# Binder recognition of a Collinsella DeoR-like sensor domain

The target is a DeoR-like transcriptional repressor C-terminal sensor domain-containing protein from Collinsella.

Target sequence: MTNSLSAFSLLEAREDCELCPVGGMYRRRTAAFVGPMAEDTLRALGIDTAFIGANGILDGDVSTSNMDEGRIQQLAFSKADSRYLIADSSKIGKRDFYTFCRLDSLDAVVCEPSIAAEDRAAIEEHTQIIC

Starting binder sequence: NSRVRRVFAAGTGKGQMLSALSPDGETAIVATFISPDIAAVLRRVFRNAPAEIERRGDDVVVTFRLTRADLEAIRRAR

In silico complex, binder last:
């Protein structure tokens, strides 16, 4: 299940899976569907595991560039039993427009193995890192 | 024997993940567009799951077929 058109295209040709696009208002800049219809669809479903990306990580805050995208991410995390952030270390030390969760609420952050010790420590202050 | 429920993946550009459910509802198909070094981390975490890798420039699309046991394994990866 995804709200991303570009991500949907990755699996569109596969016959071994059922695809469930989360549709709504389309944002061209991010190629993603957002808004009340997308949120209602997501709210109606159970989620075992959420894998979410971010634009910034600073002072334990995880942020994204757009409030409507942040609401989708926040809602998915609130419904999931397990919460993982996928982000490279270039996102550390940055704050974007909308904070959608705290690092402390995550089960782990997945980063590249070459992450600098200072960046790793900033994450480990709040949650586990997988690198 | 619980069936795998929905895996949700969201994000824009590089680092996006997509999940789908197999027709039998027993596995999640998770695809992500990421750097090769993070892809290697995910392959280590999901070492028992079938994975497909497709190069896209300097990055890759990695597609995993994950069971509930595979999704539980990430909790032990720390």
């Amino acid at each position: 299940m995804t709200n991303s058109l570009s991500a949907f295209s990755l699996l569109e040709a596969r016959e071994d899976c059922e695809l469930c696009p989360v549709g709504g208002m389309y944002r061209r800049r991010t190629a993603a569907f957002v808004g009340p219809m997308a949120e209602d669809t997501l709210r109606a479903l159970g989620i075992d595991t959420a894998f979410i990306g971010a634009n910034g990580i600073l002072d334990g805050d995880v942020s994204t560039s757009n409030m409507d995208e942040g609401r989708i991410q926040q809602l998915a995390f609130s419904k999931a039993d397990s919460r993982y952030l996928i982000a490279d270390s270039s996102k550390i030390g940055k704050r974007d427009f909308y904070t959608f969760c705290r690092l402390d609420s995550l089960d782990a952050v997945v980063c590249e193995p070459s992450i600098a010790a200072e960046d790793r420590a900033a994450i480990e202050e709040h949650t586990q890192i997988i690198c | 024997n619980s069936r795998v429920r929905r895996v949700f993946a969201a994000g824009t550009g590089k680092g996006q993940m997509l999940s789908a459910l197999s027709p039998d509802g027993e596995t999640a198909i998770v695809a992500t567009f990421i750097s090769p070094d993070i892809a290697a981390v995910l392959r280590r975490v999901f070492r028992n799951a079938p994975a497909e890798i497709e190069r896209r420039g300097d990055d890759v699309v990695v597609t995993f077929r994950l069971t509930r046991a595979d999704l539980e394994a990430i909790r032990r990866a720390r």

All structures and effects on binding described here are computed predictions, not measurements.

## The first two strands and the first helix

The first variant combines Thr12Ser, in a binder loop, with Gln16Gly, in the second strand. From what the model says, the pair likely has no effect on binding. Ser12 leaves target Thr30 to lie against Gly53 and Ala54, hydrogen bonding to the Ala54 backbone and to Asn55. Gly16 gives up a hydrogen bond to target Ser6. Gain and loss may cancel, and the starting design remains the reference, the best design so far, on which each variant is built.

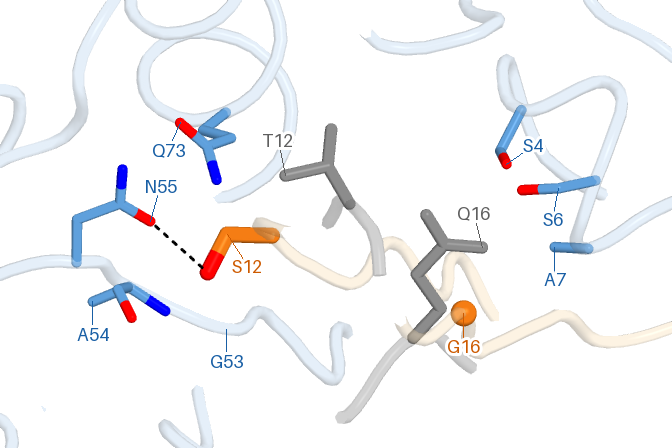
Thr12Ser and Gln16Gly near target Ser6, Ala7, Gly53, Ala54 and Asn55, with old side chains gray, new ones orange and target residues blue. Dashes in these pictures mark polar contacts in a single prediction; some don't hold up in repeat predictions, and the text doesn't count them.

Ala9Pro, in the first strand, comes with Asp37Glu, in the first helix. Our model estimates that binding does not change. Proline has no amide hydrogen, and the backbone hydrogen bond to target Thr2 disappears, as does one between binder Ala10 and target Gly53. Glu37 gains a hydrogen bond to target Ser114. Neither edit is kept.

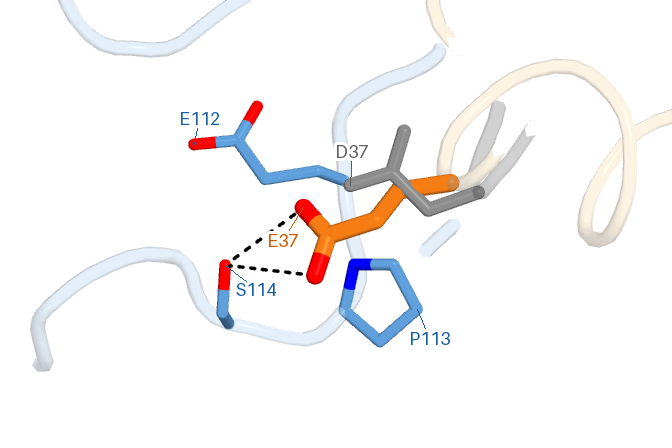
Asp37Glu beside target Glu112, Pro113 and Ser114.

The Leu42Gly variant, set against the reference, is predicted to be a far weaker binder. Leu42, in the first helix, rests against target Val110. The model cannot place the variant reliably, so its contacts are unknown. Glycine removes a hydrophobic side chain and tends to destabilize helices, and either effect could explain the drop. Leucine stays.

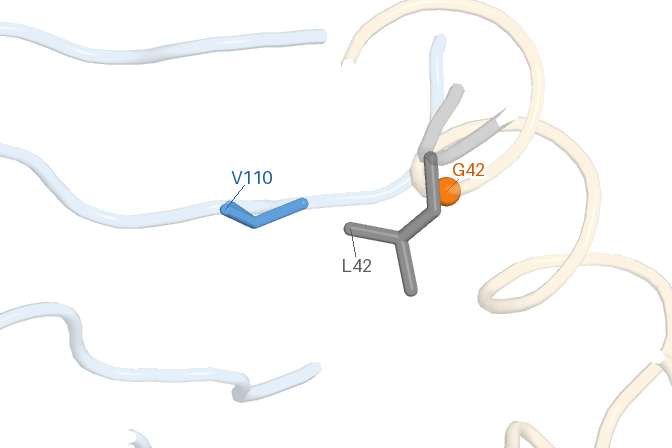
Leu42Gly near target Val110, with the variant superimposed on the reference pose.

Predicted binding with Leu18Ala, in the second strand, improves. Leucine contacts target Thr2 and the helical residues Ala7, Phe8 and Leu11, and alanine retains all but Phe8. Binder Ile29 also loses touch with target Leu11. A gain despite less contact suggests that leucine crowds this spot, and that a methyl group lets the strand sit more comfortably against the helix. This variant becomes the reference.

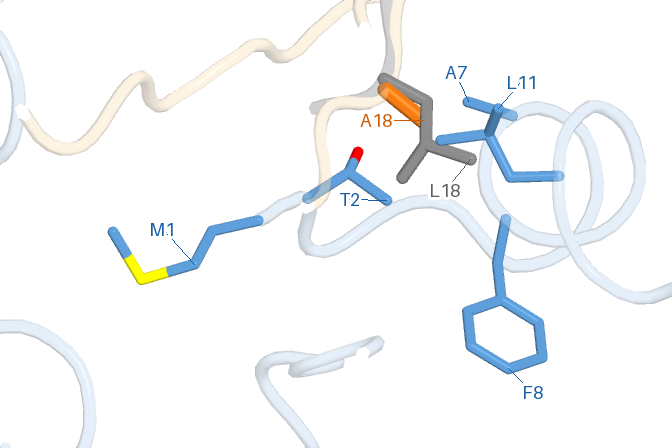
Leu18Ala among target Thr2, Ala7, Phe8 and Leu11.

Asp37Glu now appears alone. From what the model says, it likely leaves binding unchanged. The longer side chain stays against target Glu112 and trades contact with Pro113 for a hydrogen bond to Ser114. Hydrogen bonds at a surface compete with water, which may be why the exchange yields little. The reference keeps aspartate.

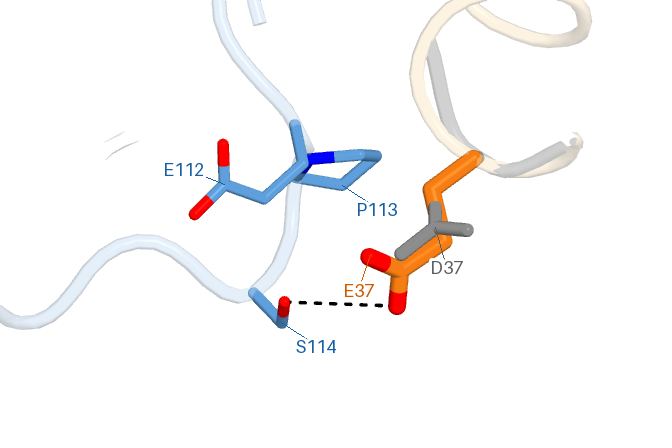
Asp37Glu at the target loop containing Glu112, Pro113 and Ser114.

Ile38Lys, in the first helix, is paired with Ala77Trp, near the binder's C terminus. Our model estimates that they diminish binding. Lys38 keeps isoleucine's contacts with target Cys111 and Glu112 and forms a salt bridge to Asp88, while Trp77 meets target Ile130 as alanine does. Elsewhere, binder Gln16 loses its hydrogen bonds to target Ser6 and Ala7. The salt bridge may not repay the cost of stripping water from lysine, or the indole may be too bulky. Both edits are dropped.

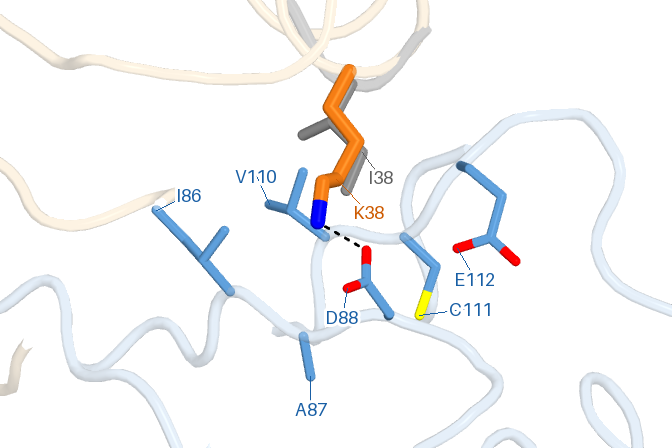
Ile38Lys near target Asp88, Val110, Cys111 and Glu112.

## Around the target's N-terminal segment

The variant with Ala18Ile and the fifth-strand edit Thr63Glu is predicted to bind more weakly than the reference. Ile18 adds target Phe8 and Leu10 to alanine's contacts, and Glu63 forms a salt bridge with target Arg14, which threonine only grazes. Although the edits are not separated, the result fits the idea that position 18 has little room: both leucine and isoleucine touch more of the target, and both occur in designs that fare worse than the alanine version. Neither edit is retained.

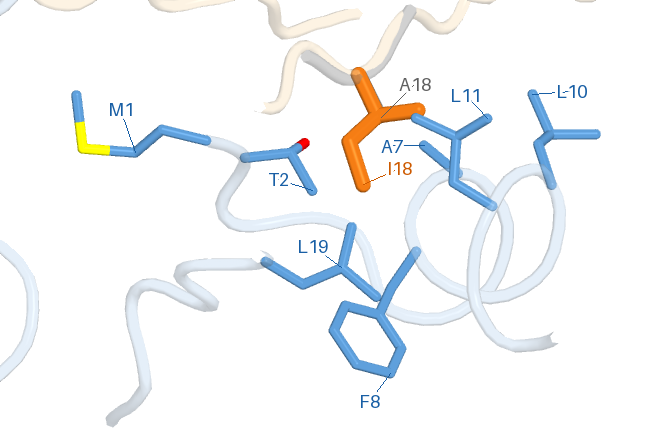
Ala18Ile facing target Thr2, Ala7, Phe8, Leu10 and Leu11.

Predicted binding with Arg6Met, just before the first strand, and Val45Lys, in the first helix, worsens. Met6 preserves the backbone pairing with target Asp48 and Thr49, but shifts from Gly46 to Ile47 and loses a further hydrogen bond to Asp48. Lys45 presses against target Ile130, which valine hardly reaches. Removing a positive charge near an aspartate or adding one beside a hydrophobic residue could each be costly. The reference is unchanged.

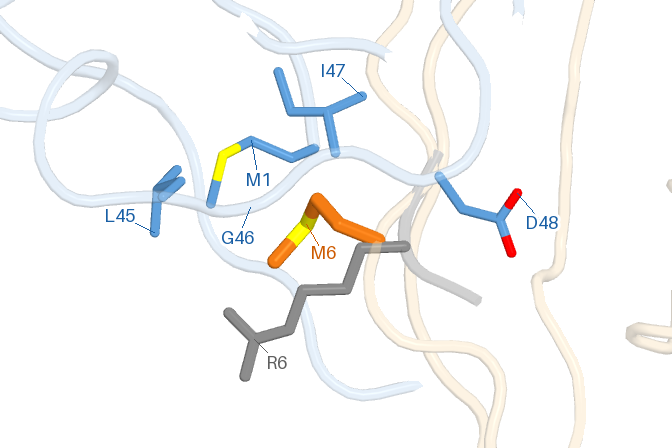
Arg6Met alongside target Met1, Gly46, Ile47 and Asp48.

Gln16Val comes with Pro23Arg, in the loop after the second strand. From what the model says, they likely make no difference to binding. Val16 still touches target Ala7 but lacks glutamine's hydrogen bonds to Ser6 and the Ala7 backbone. Arg23 keeps proline's contact with target Asp16, reaches Cys17, and hydrogen bonds to the backbones of Glu15 and Asp16. The changes may offset each other, and neither is carried forward.

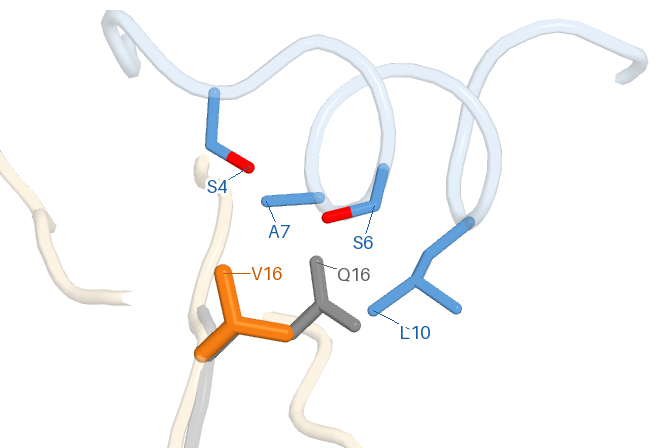
Gln16Val near target Ser4, Ser6, Ala7 and Leu10.

For Gln16Lys with Arg65Glu, in the fifth strand, our model estimates no change in binding. Lys16 maintains a hydrogen bond to target Ser6. Binder Arg65 pairs with target Asp16 while lying near the like charge of Arg14, and glutamate reverses the arrangement, pairing with Arg14 and lying near Asp16. Either charge meets both attraction and repulsion, a plausible reason for the tie. The reference stands.

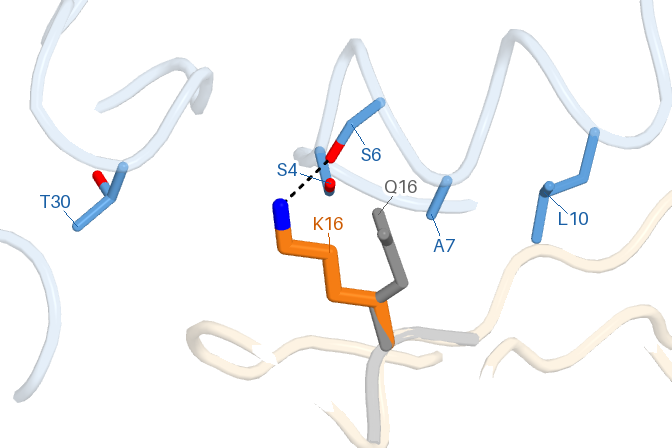
Gln16Lys with target Ser6, Ala7, Leu10 and Thr30.

## The target's sheet and its flanking loops

The variant combining Gly15Gln, in the loop before the second strand, with Asp37Glu is predicted to be a stronger binder than the reference. Where glycine makes no lasting contact, Gln15 lies against target Ile86 and hydrogen bonds to its backbone. Glu37 again reaches target Ser114. Binder Thr12 moves from target Thr30 to Gly53 and Ala54, while binder Gln16 loses its hydrogen bonds. Since Asp37Glu alone is neutral on this same reference, the gain probably depends on Gln15, by itself or together with Glu37. Both edits enter the reference.

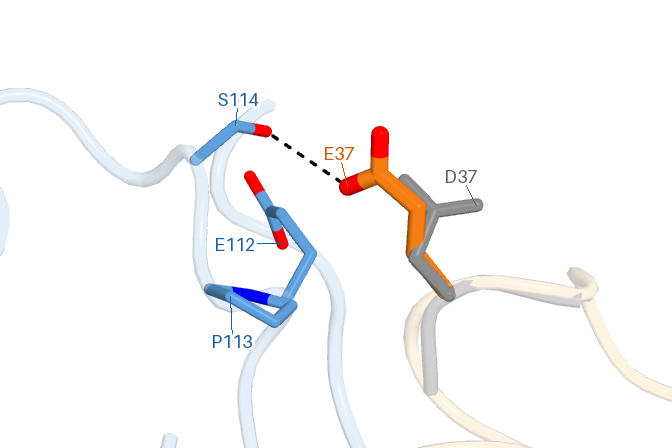
Asp37Glu next to target Glu112, Pro113 and Ser114.

Predicted binding with Thr32Phe, in the third strand, and Leu71Gln, in the second helix, improves. Target Phe51 changes partners: it loses binder Leu71, whose replacement has no persistent contact, and gains Phe32, where threonine only brushes target Leu10. Binder Arg5 also gains hydrogen bonds to target Asp48 and Thr49 and a salt bridge to Asp81. An aromatic ring may cover Phe51 better than leucine does, but neither edit is tested alone. This variant becomes the reference.

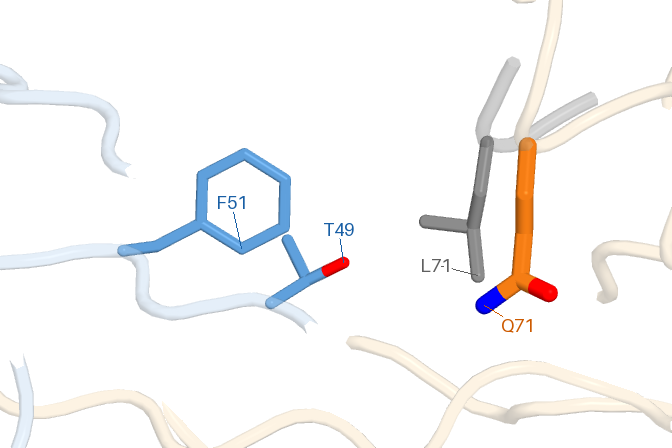
Leu71Gln shown with target Thr49 and Phe51.

Val7Leu, in the first strand, is combined with Ala77Ile. From what the model says, the pair likely diminishes binding. Leu7 keeps target Phe51 and adds Thr49, and Ile77 remains on target Ile130, but binder Val30 loses its contact with Phe51. Extra bulk at either position may disturb an already close fit, so the smaller residues stay.

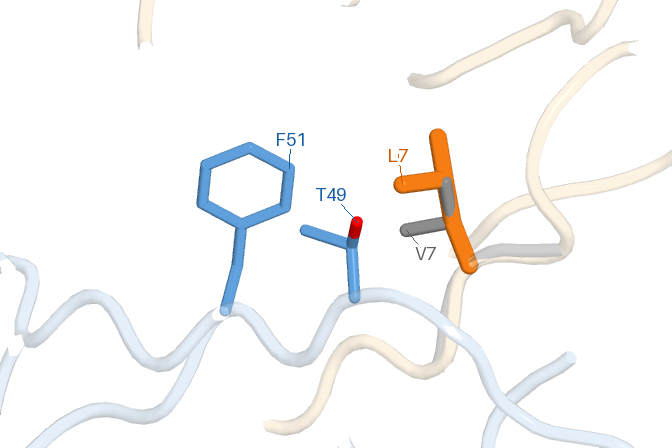
Val7Leu against target Thr49 and Phe51.

Our model estimates that Arg3Ile, in the binder's N-terminal loop, weakens binding. Neither side chain holds a steady contact with the target. Nearby, binder Arg5 loses its hydrogen bond to target Thr49, while binder Ala20 gains contact with target Leu19. These contacts do not clearly explain the result. Arginine is retained.

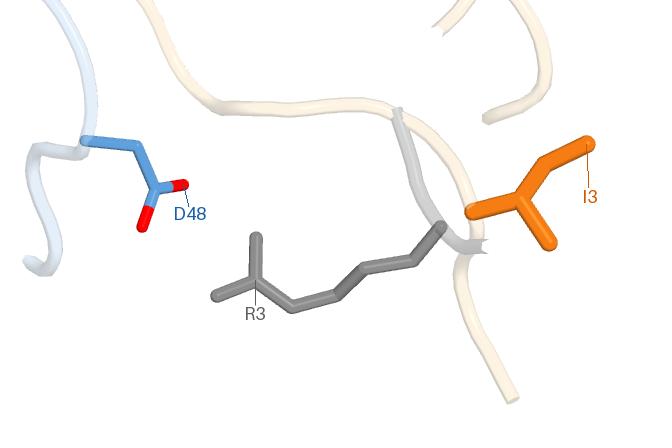
Arg3Ile shown with target Asp48.

The variant with Ala9Val and the second-helix edit Arg75Met, set against the reference, is a weaker binder in the prediction. Val9 keeps the backbone hydrogen bonds to target Met1 and Thr2 and adds contact with Phe51, but binder Gln15 and Met17 no longer rest on target Ile86. Met75 loses arginine's hydrogen bond to target Ser82. Crowding by the branched valine, the missing polar contact or both may be responsible. Neither edit is kept.

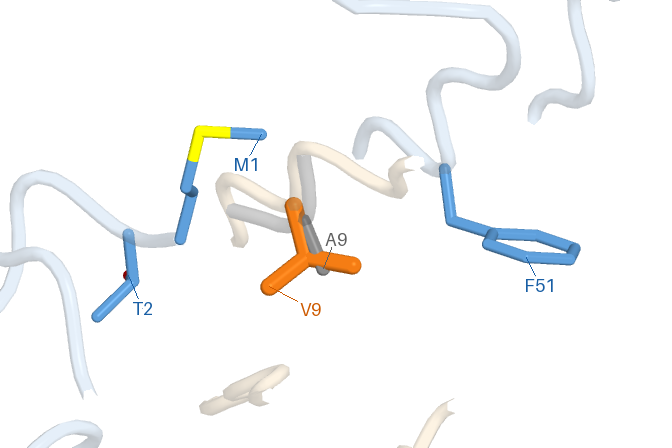
Ala9Val beside target Met1, Thr2 and Phe51.

Predicted binding with Met17Val, in the second strand, worsens. Methionine extends across target Phe51, Ile52 and Ile86, and its backbone hydrogen bonds to Thr2. Valine makes only glancing contacts, and binder Phe8 and Thr12 also lose some packing against target residues 52 to 54. The site appears to need the reach of a long, flexible hydrophobic chain, and methionine stays.

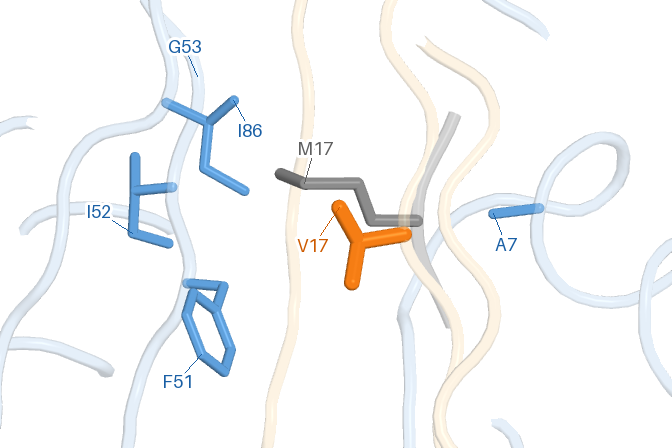
Met17Val near target Ala7, Phe51, Ile52 and Ile86.

Thr12Ser returns with Ile29Val, in the third strand. From what the model says, they likely have no effect on binding. Each removes a methyl group. Ser12 still contacts target Gly53, Ala54 and Asn55, though without the hydrogen bond to the Ala54 backbone, and Val29 still reaches target Cys17. The methyl groups seem to contribute little, and the reference is unchanged.

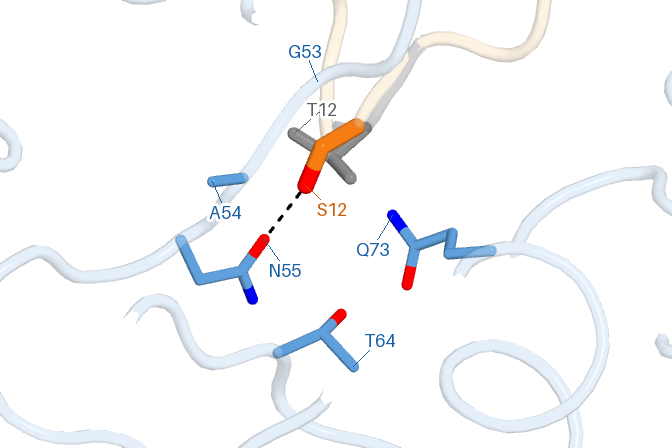
Thr12Ser at the target loop containing Gly53, Ala54 and Asn55.

For Arg6His with Ala10Trp, in the first strand, our model estimates a large loss of binding. The backbone at position 6 pairs with target Gly46 and Asp48 instead of Asp48 and Thr49, and binder Arg5 loses hydrogen bonds to target Thr49 and Ser82. Trp10 preserves the backbone pairing with target Phe51 and Gly53 but sets its ring against Ser4, Glu69 and Gln73. The entry to the strand appears to be pulled out of alignment, though either edit could be the cause. Both are dropped.

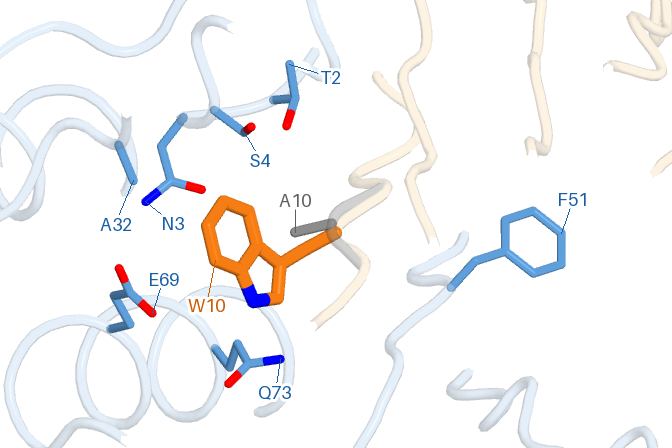
Ala10Trp among target Ser4, Phe51, Glu69 and Gln73.

## The interface as a whole

The best design carries Gly15Gln, Leu18Ala, Thr32Phe, Asp37Glu and Leu71Gln. It is predicted to bind far better than the start, and the model is confident of its interface.

Final binder sequence: NSRVRRVFAAGTGKQQMASALSPDGETAIVAFFISPEIAAVLRRVFRNAPAEIERRGDDVVVTFRLTRADQEAIRRAR

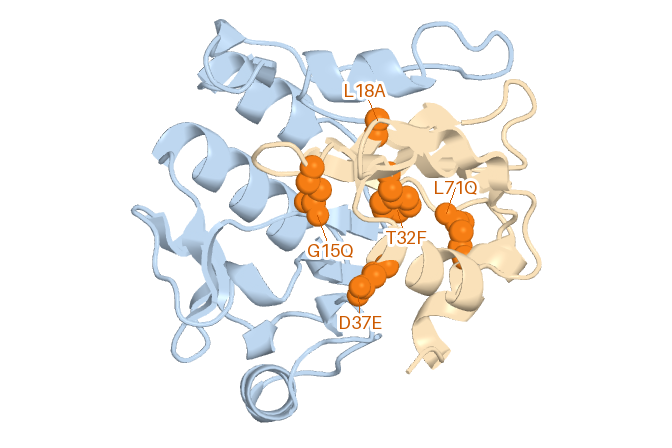
The final complex, with the target pale blue, the binder pale orange and side chains that differ from the start as orange spheres.

The predictions favor a binder whose backbone, at positions 6, 8 and 10, pairs with the target from Asp48 to Gly53. Binder Phe8 sits among target Leu42, Ile47, Ile52, Ile72 and Ala76, flanked by the compact binder residues Val7, Ala9 and Ala10. A long hydrophobic side chain at position 17 spans target Phe51 and Ile86, and leucine at 42 covers target Val110. Position 18, facing the target's N-terminal helix, does best with alanine. Glutamine at 15 and phenylalanine at 32 are also favored, each on the evidence of a paired edit.

At the polar rim, the best model uses binder Arg5 against target Thr49, Asp81 and Ser82, and keeps arginine at binder positions 3, 6 and 75. Positions 12, 16, 23, 29, 37 and 65 tolerate the substitutions tried, mostly in pairs.

The predictions argue against glycine at 42, valine at 17 and isoleucine at 3. Less certainly, because the edits come in pairs, they disfavor added bulk at 7, 9, 10 and 77 and lysine at the hydrophobic positions 38 and 45. A new salt bridge or extra contact does not ensure better predicted binding to this target, and is best sought where it leaves the strand pairing and hydrophobic fit intact.